Mutational analysis of a minibinder for the eIF5 W2 domain

The target was the W2 domain of eukaryotic translation initiation factor 5 from Dictyostelium discoideum.

Target sequence: EEQDEDDEQEEGQEKESDPVSSISSFLETNPADQELMEKLDSVQEEFGLRSSATSKAAIEALCKNAENTIKFVKTQTALLKKISKRRDGKLGILLGFEELCVKDETLLKSIQGILKNLFDAGILTEENILKWYHQKAKSKVVIKACKDFIAWLETAEEEEEDE

Starting binder sequence: MLESIARKLLYMLSKGRRSVSARALREAREFLEYLRRNGLIEEADKMDADEVFVMWLNFLGELRAAQ

Predicted starting complex, target first:
């Protein structure tokens, strides 16, 4: 007998829609971090994504089911570091959180805490965050929400300046 | 205790750095006064350093939105 209905639903959503849905469905299998990294390579090839877009989609998928995004960032440091080491992965992470904040006011209120945790964990550098904020960020509401954290970074950067 | 909270915030402000800017120090003082005036010292004292830092940033955002 054909089992196409069950296979159809399982695969149709993943294949048909987009990279985020594909990754999100894969996450339901509870993969090891390395398995997820290999899935990201497959998704990048399948959908013809730029490297930053793959990592952006990964963040969107990972945070979709997070109970608390700040706690997720604090507890998944090893995974986030693996993503950040991908080509353009740091920008992808920032773009992913930007996209999530555009759609979720609660996350928007938390973005400065998210950035601080990523900075403290060594996942993102000061330069990564400032380049995103000044050159790559597109959402005015997110840019405004980060103002106080960025001001803090820029002041400290002046004092950290090495010759 | 207020000094404990101040130490946590100063740690977060200086993490990976040599010193804390004059602006950050002034804004930290304003936050500590806010905690004292509103009876929030005991609550804040139970928080981890990173939570105190976020609470401080939220305070700054609320203060500026009120102006």
């Amino acid at each position: 007998e054909e089992q196409d209905e069950d296979d159809e639903q399982e695969e149709g959503q993943e294949k048909e829609s987009d990279p985020v849905s594909s990754i999100s469905s894969f996450l339901e299998t509870n993969p090891a971090d390395q398995e997820l990294m290999e899935k990201l390579d497959s998704v990048q090839e399948e959908f013809g994504l730029r490297s930053s877009a793959t990592s952006k989609a990964a963040i969107e998928a990972l945070c979709k089911n997070a109970e608390n995004t700040i706690k997720f960032v604090k507890t998944q440091t090893a995974l986030l570091k693996k993503i950040s080491k991908r080509r353009d992965g740091k920008l992808g992470i920032l773009l992913g959180f930007e996209e999530l904040c555009v759609k979720d006011e609660t996350l928007l209120k938390s973005i400065q805490g998210i950035l601080k945790n990523l900075f403290d964990a060594g996942i993102l550098t000061e330069e990564n965050i400032l380049k995103w904020y000044h050159q790559k960020a597109k959402s005015k509401v997110v840019i405004k929400a980060c103002k106080d954290f960025i001001a803090w970074l820029e002041t400290a950067e002046e004092e950290e300046e090495d010759e | 205790m207020l000094e404990s909270i101040a130490r946590k915030l100063l740690y977060m402000l200086s993490k990976g750095r040599r010193s804390v800017s004059a602006r950050a120090l002034r804004e930290a003082r304003e936050f500590l006064e806010y905690l004292r005036r509103n009876g929030l010292i005991e609550e804040a004292d139970k928080m981890d350093a990173d939570e105190v830092f976020v609470m401080w940033l939220n305070f700054l955002g609320e203060l500026r939105a009120a102006q």

All structures and changes in binding were computed, and none was measured.

1. The first mutant combined D50N, W56I and L57R in binder helix 4. D50 had formed a salt bridge with target K74, W56 had rested on target W152, and L57 had lain against target Q112, D148 and F149. Carrying these mutations, the binder was predicted to bind far more weakly than the starting design, which remained the working design. No reliable pose emerged. A lost ion pair and a charge placed against the aromatic patch were both plausible causes.

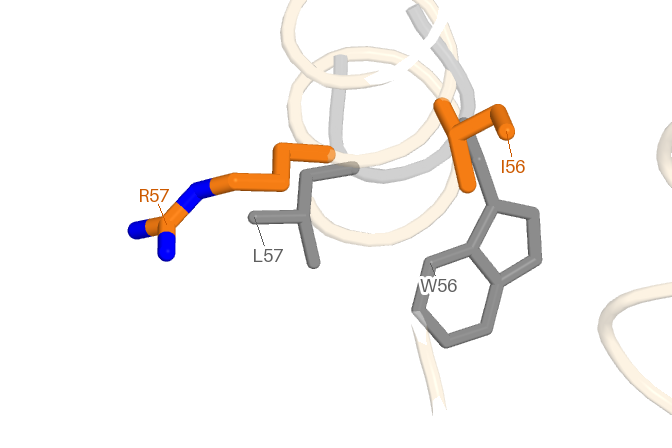
L57R and W56I, with the old binder laid onto the new pose; old side chains are gray, new ones orange and target residues, where drawn, blue. The close-ups each come from a single predicted structure, whose polar contacts are dashed; the text counts only contacts that most of the models share.

2. Loop mutation S19Y accompanied W56I and L60Y in helix 4. S19 and L60 had grazed target E159 and D148, respectively, while W56 had contacted target W152. Following these mutations, the modelled complex was far less stable, and the mutant was dropped. Its pose was uncertain. The recurrence of W56I suggested that a branched aliphatic side chain replaced the ring poorly, although it was never tested alone.

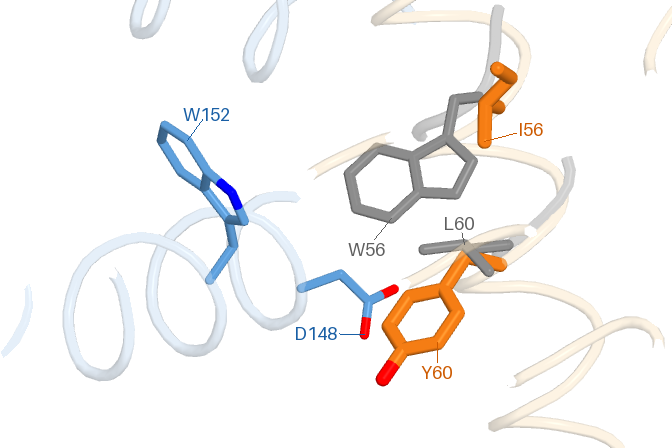
L60Y and W56I with target D148 and W152.

3. L13W in helix 1 was paired with G61K in helix 4. L13 had leaned on target W152, and G61 had just reached target D148. The pair was predicted to impair binding severely and was discarded. The binder could not be placed with confidence, perhaps because either larger side chain crowded the interface.

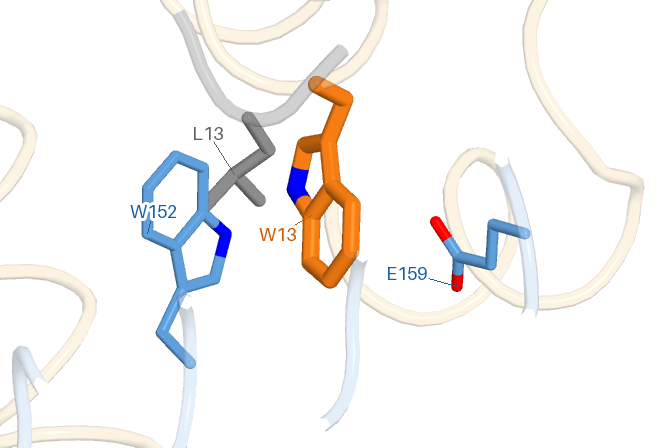
L13W with target W152 and E159.

4. L10M, R18G and N58Q altered helix 1, the following loop and helix 4. L10 had made no lasting target contact, while R18 and N58 had brushed target E160 and K109, respectively. With these mutations, the binder was essentially unchanged in predicted binding, and the working design stood. The pose shifted, G18 lay free of the target, and Q58 grazed target D148. Added packing of binder D50 against target K74 and binder L57 against target W152 brought no evident net benefit.

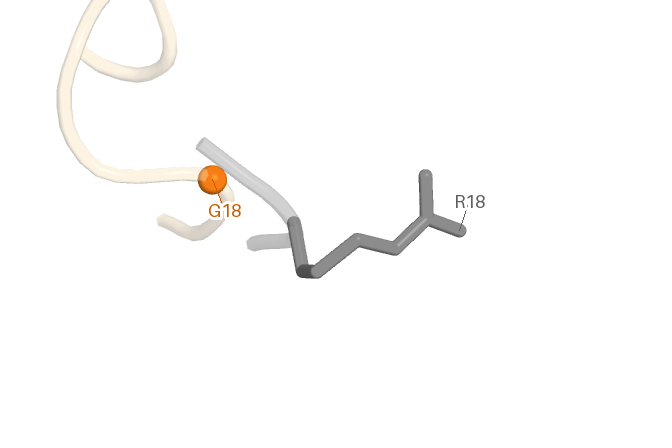
R18G, with the old binder laid onto the new pose.

5. Loop mutation G16S came with L25Q in helix 2 and D45A in helix 3. Of these residues, only G16 had touched the target, lightly at E160. The resulting complex was predicted to be more stable, and this mutant became the working design. In a shifted pose, S16 met target F119, binder R18 hydrogen-bonded to the backbone of target A156, and target W152 exchanged contact with binder R17 for L57. Serine may have both stiffened the loop and added contact surface.

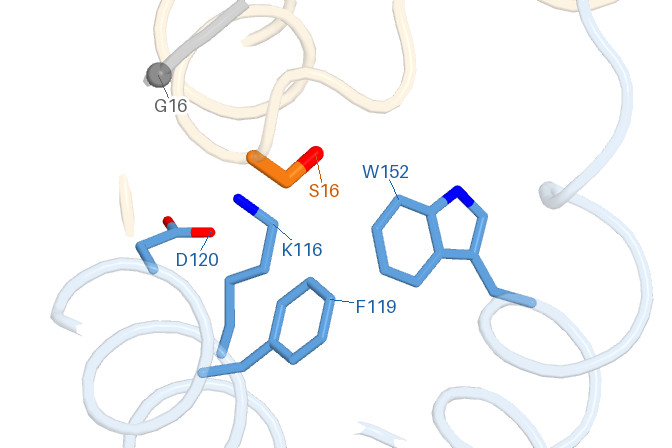
G16S with target K116, F119, D120 and W152, the old binder overlaid on the new pose.

6. R18G returned with E27Q in helix 2 and W56F. R18 had contacted target F119, paired with target E126 and hydrogen-bonded to the target backbone at L153 and A156. W56 had rested on target W152, whereas E27 had lacked a steady partner. The mutations made no appreciable difference to computed binding and were not kept. G18 lost the arginine's contacts and F56 only skimmed W152, suggesting that those interactions were dispensable or that their loss was offset.

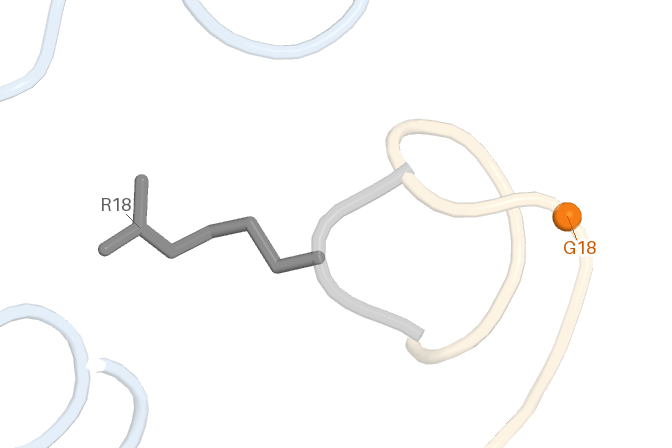
R18G, with the previous binder superimposed on the new pose.

7. L13V, loop mutation R17H and L57K were tried together. L13 had abutted target W152, R17 had grazed target E159, and L57 had nestled among target Q112, D148, F149 and W152. Carrying them, the binder was greatly impaired in predicted binding, and they were rejected. No dependable pose remained. Burying a charge at position 57 was a likely cost, as in the first mutant, though the shorter valine could have contributed.

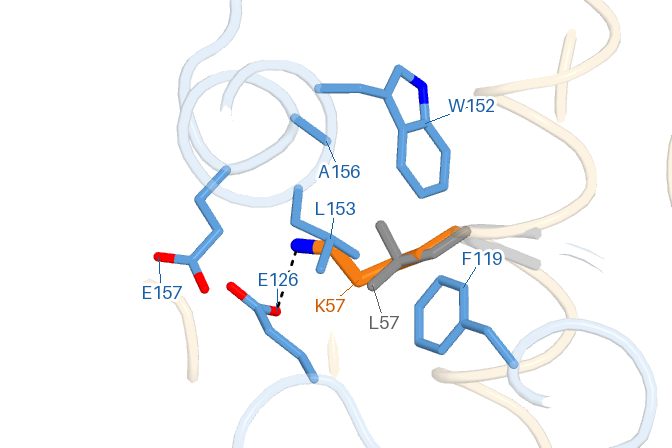
L57K, with the old binder laid onto the new pose and target F119, E126, W152, L153, A156 and E157 drawn.

8. The reversion S16G joined R18G and, in helix 3, I41E. S16 and R18 had both contacted target F119, with R18 also engaging target E126, L153 and A156; I41 had made no steady contact. Following these mutations, the modelled complex was less stable, and the working design was retained. G16 only brushed target F119 and D120, G18 disengaged, and binder R17 took up contacts with target F119, E126 and W152. Since R18G had twice been tolerated, the loss of serine or the new charge at position 41 seemed the likelier cause.

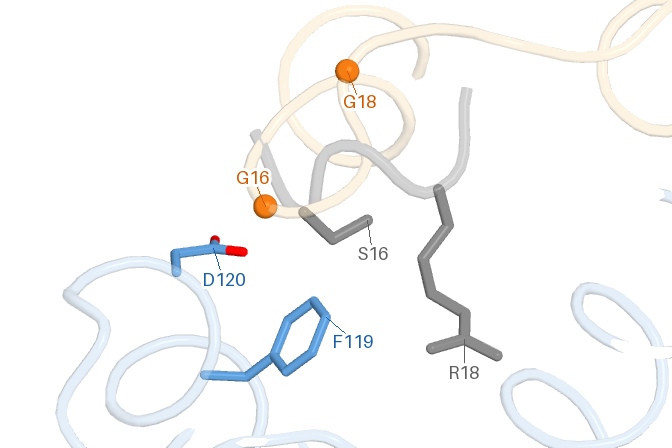
R18G and S16G with target F119 and D120, the old binder overlaid on the new pose.

9. A24N in helix 2 was combined with W56F. A24 had lacked a steady target partner, and W56 had lain against target W152. The pair was predicted to improve binding slightly and entered the working design. N24 lightly touched target W152 and E159, and F56 skimmed W152. Binder S16 gained a hydrogen bond to target D120, while binder R18 lost its bond to target A156. Phenylalanine, now tolerated twice, appeared to be an adequate ring at position 56.

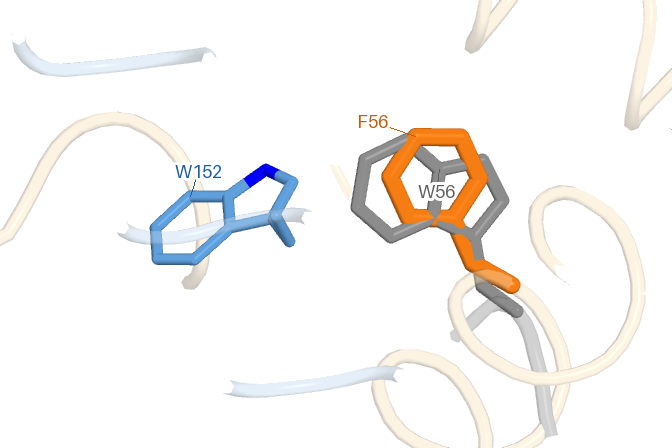
W56F with target W152.

10. A22P, E30Q and L35V all fell in helix 2. Only A22 had reached the target, marginally at E159. So mutated, the binder was predicted to match the working design, which stayed in place. P22 settled against target E163, and binder R18 and R26 formed salt bridges with target E126 and E163, respectively. Lost contact between binder S16 and target D120 may have cancelled these gains.

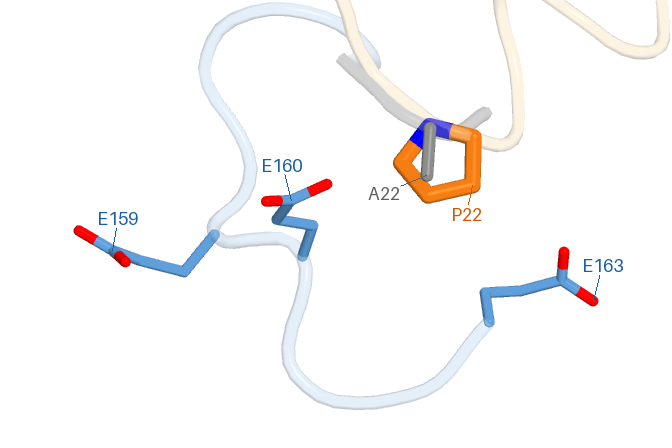
A22P with target E159, E160 and E163.

11. A22P and E30Q were next combined with L10M. Again, only A22 had touched the target, at E159. The computed complex was about equally stable, and nothing was carried forward. P22 grazed target E163, and binder R23 paired with target E159. However, binder E27 approached that same carboxylate and binder S16 lost target D120, so gains and penalties may have balanced.

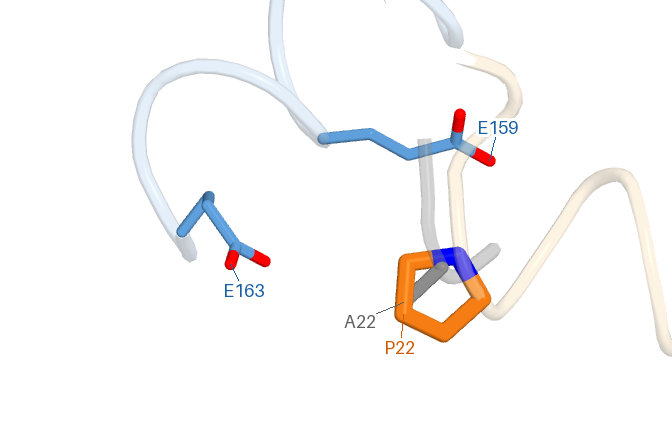
A22P with target E159 and E163.

12. L10M, E27Q and, in helix 3, K46R replaced residues with no lasting target contact. They were predicted to improve binding and passed into the working design. The new side chains also lacked steady contacts, but binder R23 formed a salt bridge with target E159, while binder S16 lost its hydrogen bond to target D120. Neutralizing E27 may have eased repulsion beside the new bridge, although the sixth mutant had carried E27Q without net gain.

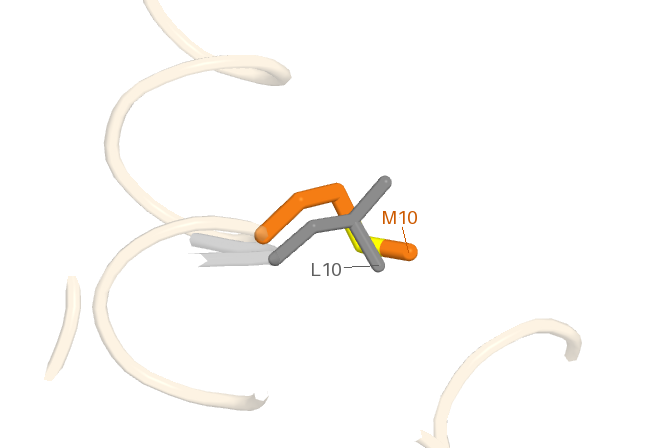
L10M in the binder.

13. A6G in helix 1 accompanied A22P and the reversion Q25L. None of the old residues had held a steady target contact in the working design. Bearing these mutations, the binder was severely impaired in predicted binding and was set aside. The pose shifted, with P22 meeting target E163 and binder K15 pairing with target D120, but binder M12, R23 and D50 lost their bonds to target K116, E159 and K74, respectively. Because A22P had been tolerated earlier, weakening of helix 1 by glycine was a plausible explanation.

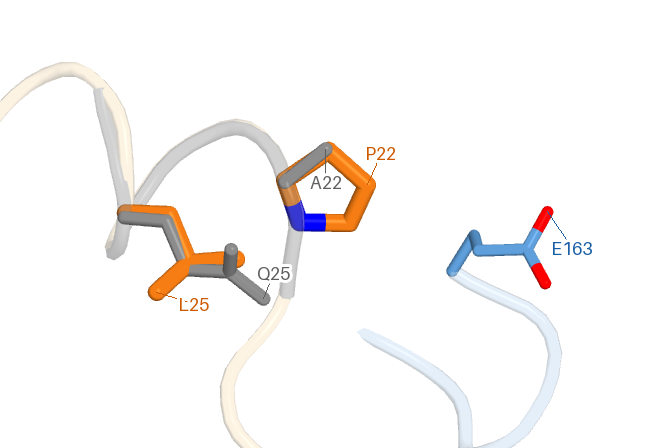
A22P and Q25L with target E163, the old binder overlaid on the new pose.

14. M12E and K15Y in helix 1 came with L57H. M12 had made a backbone hydrogen bond to target K116, K15 had lain against target D120, and L57 had contacted target Q112, D148, F149 and W152. Following these mutations, the modelled complex was far less stable, and they were discarded. No trustworthy pose was found. A polar replacement for L57 was again suspect, though either helix 1 mutation could also have disrupted the interface.

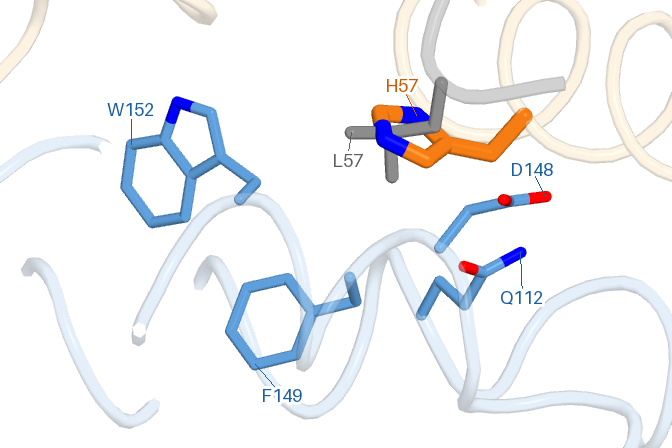
L57H with target Q112, D148, F149 and W152.

15. Q25L and L35V in helix 2 were joined by N58H in helix 4. Only N58 had touched the target, lightly at Q112 and D148. The mutations strengthened predicted binding and were adopted. H58 kept the same marginal contacts, L25 and V35 made no steady ones, and binder K15 gained a hydrogen bond to target N117. Contacts at the mutated positions did not explain the gain.

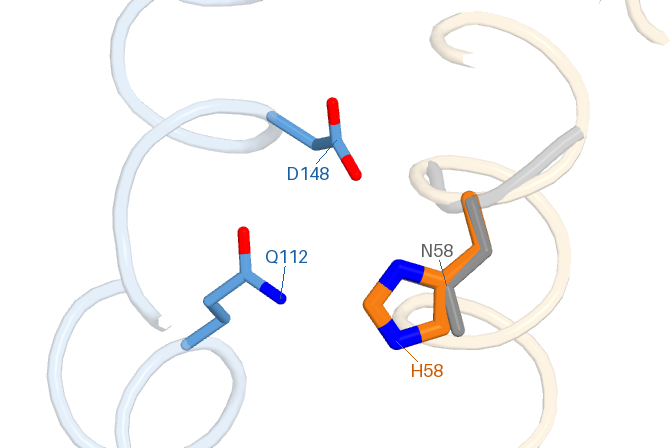
N58H with target Q112 and D148.

This last mutant was the best design overall, predicted to bind far better than the starting binder, with moderate confidence in its modelled interface.

Final binder sequence: MLESIARKLMYMLSKSRRSVSARNLRQAREFLEYVRRNGLIEEAARMDADEVFVMFLHFLGELRAAQ

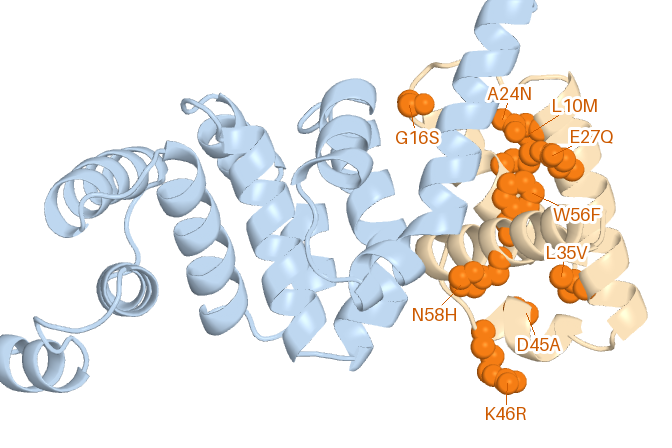
The whole final complex, with the target pale blue, the binder pale orange and side chains that differ from the start as orange spheres.

The predictions favored a hydrophobic center, with binder L13, F53 and L57 gathered on target W152 and the latter two also covering target F149. They also favored an aromatic residue at binder position 56, where phenylalanine sufficed, and serine at 16, against target F119 and D120. Complementary charges surrounded this center: binder K15, R23 and R64 paired with target D120, E159 and D148, respectively, and binder D48 and D50 with target K74. Hydrogen bonds linked binder M12 to target K116, binder K15 and D50 to target N117, and binder S21 to target E159. Binder R18 appeared expendable despite its many contacts in some poses.

The predictions disfavored mutants with charged or polar residues at binder position 57, tryptophan or valine at 13, isoleucine at 56, or glycine at 6. Each of these came with other mutations, so its individual cost remained an inference.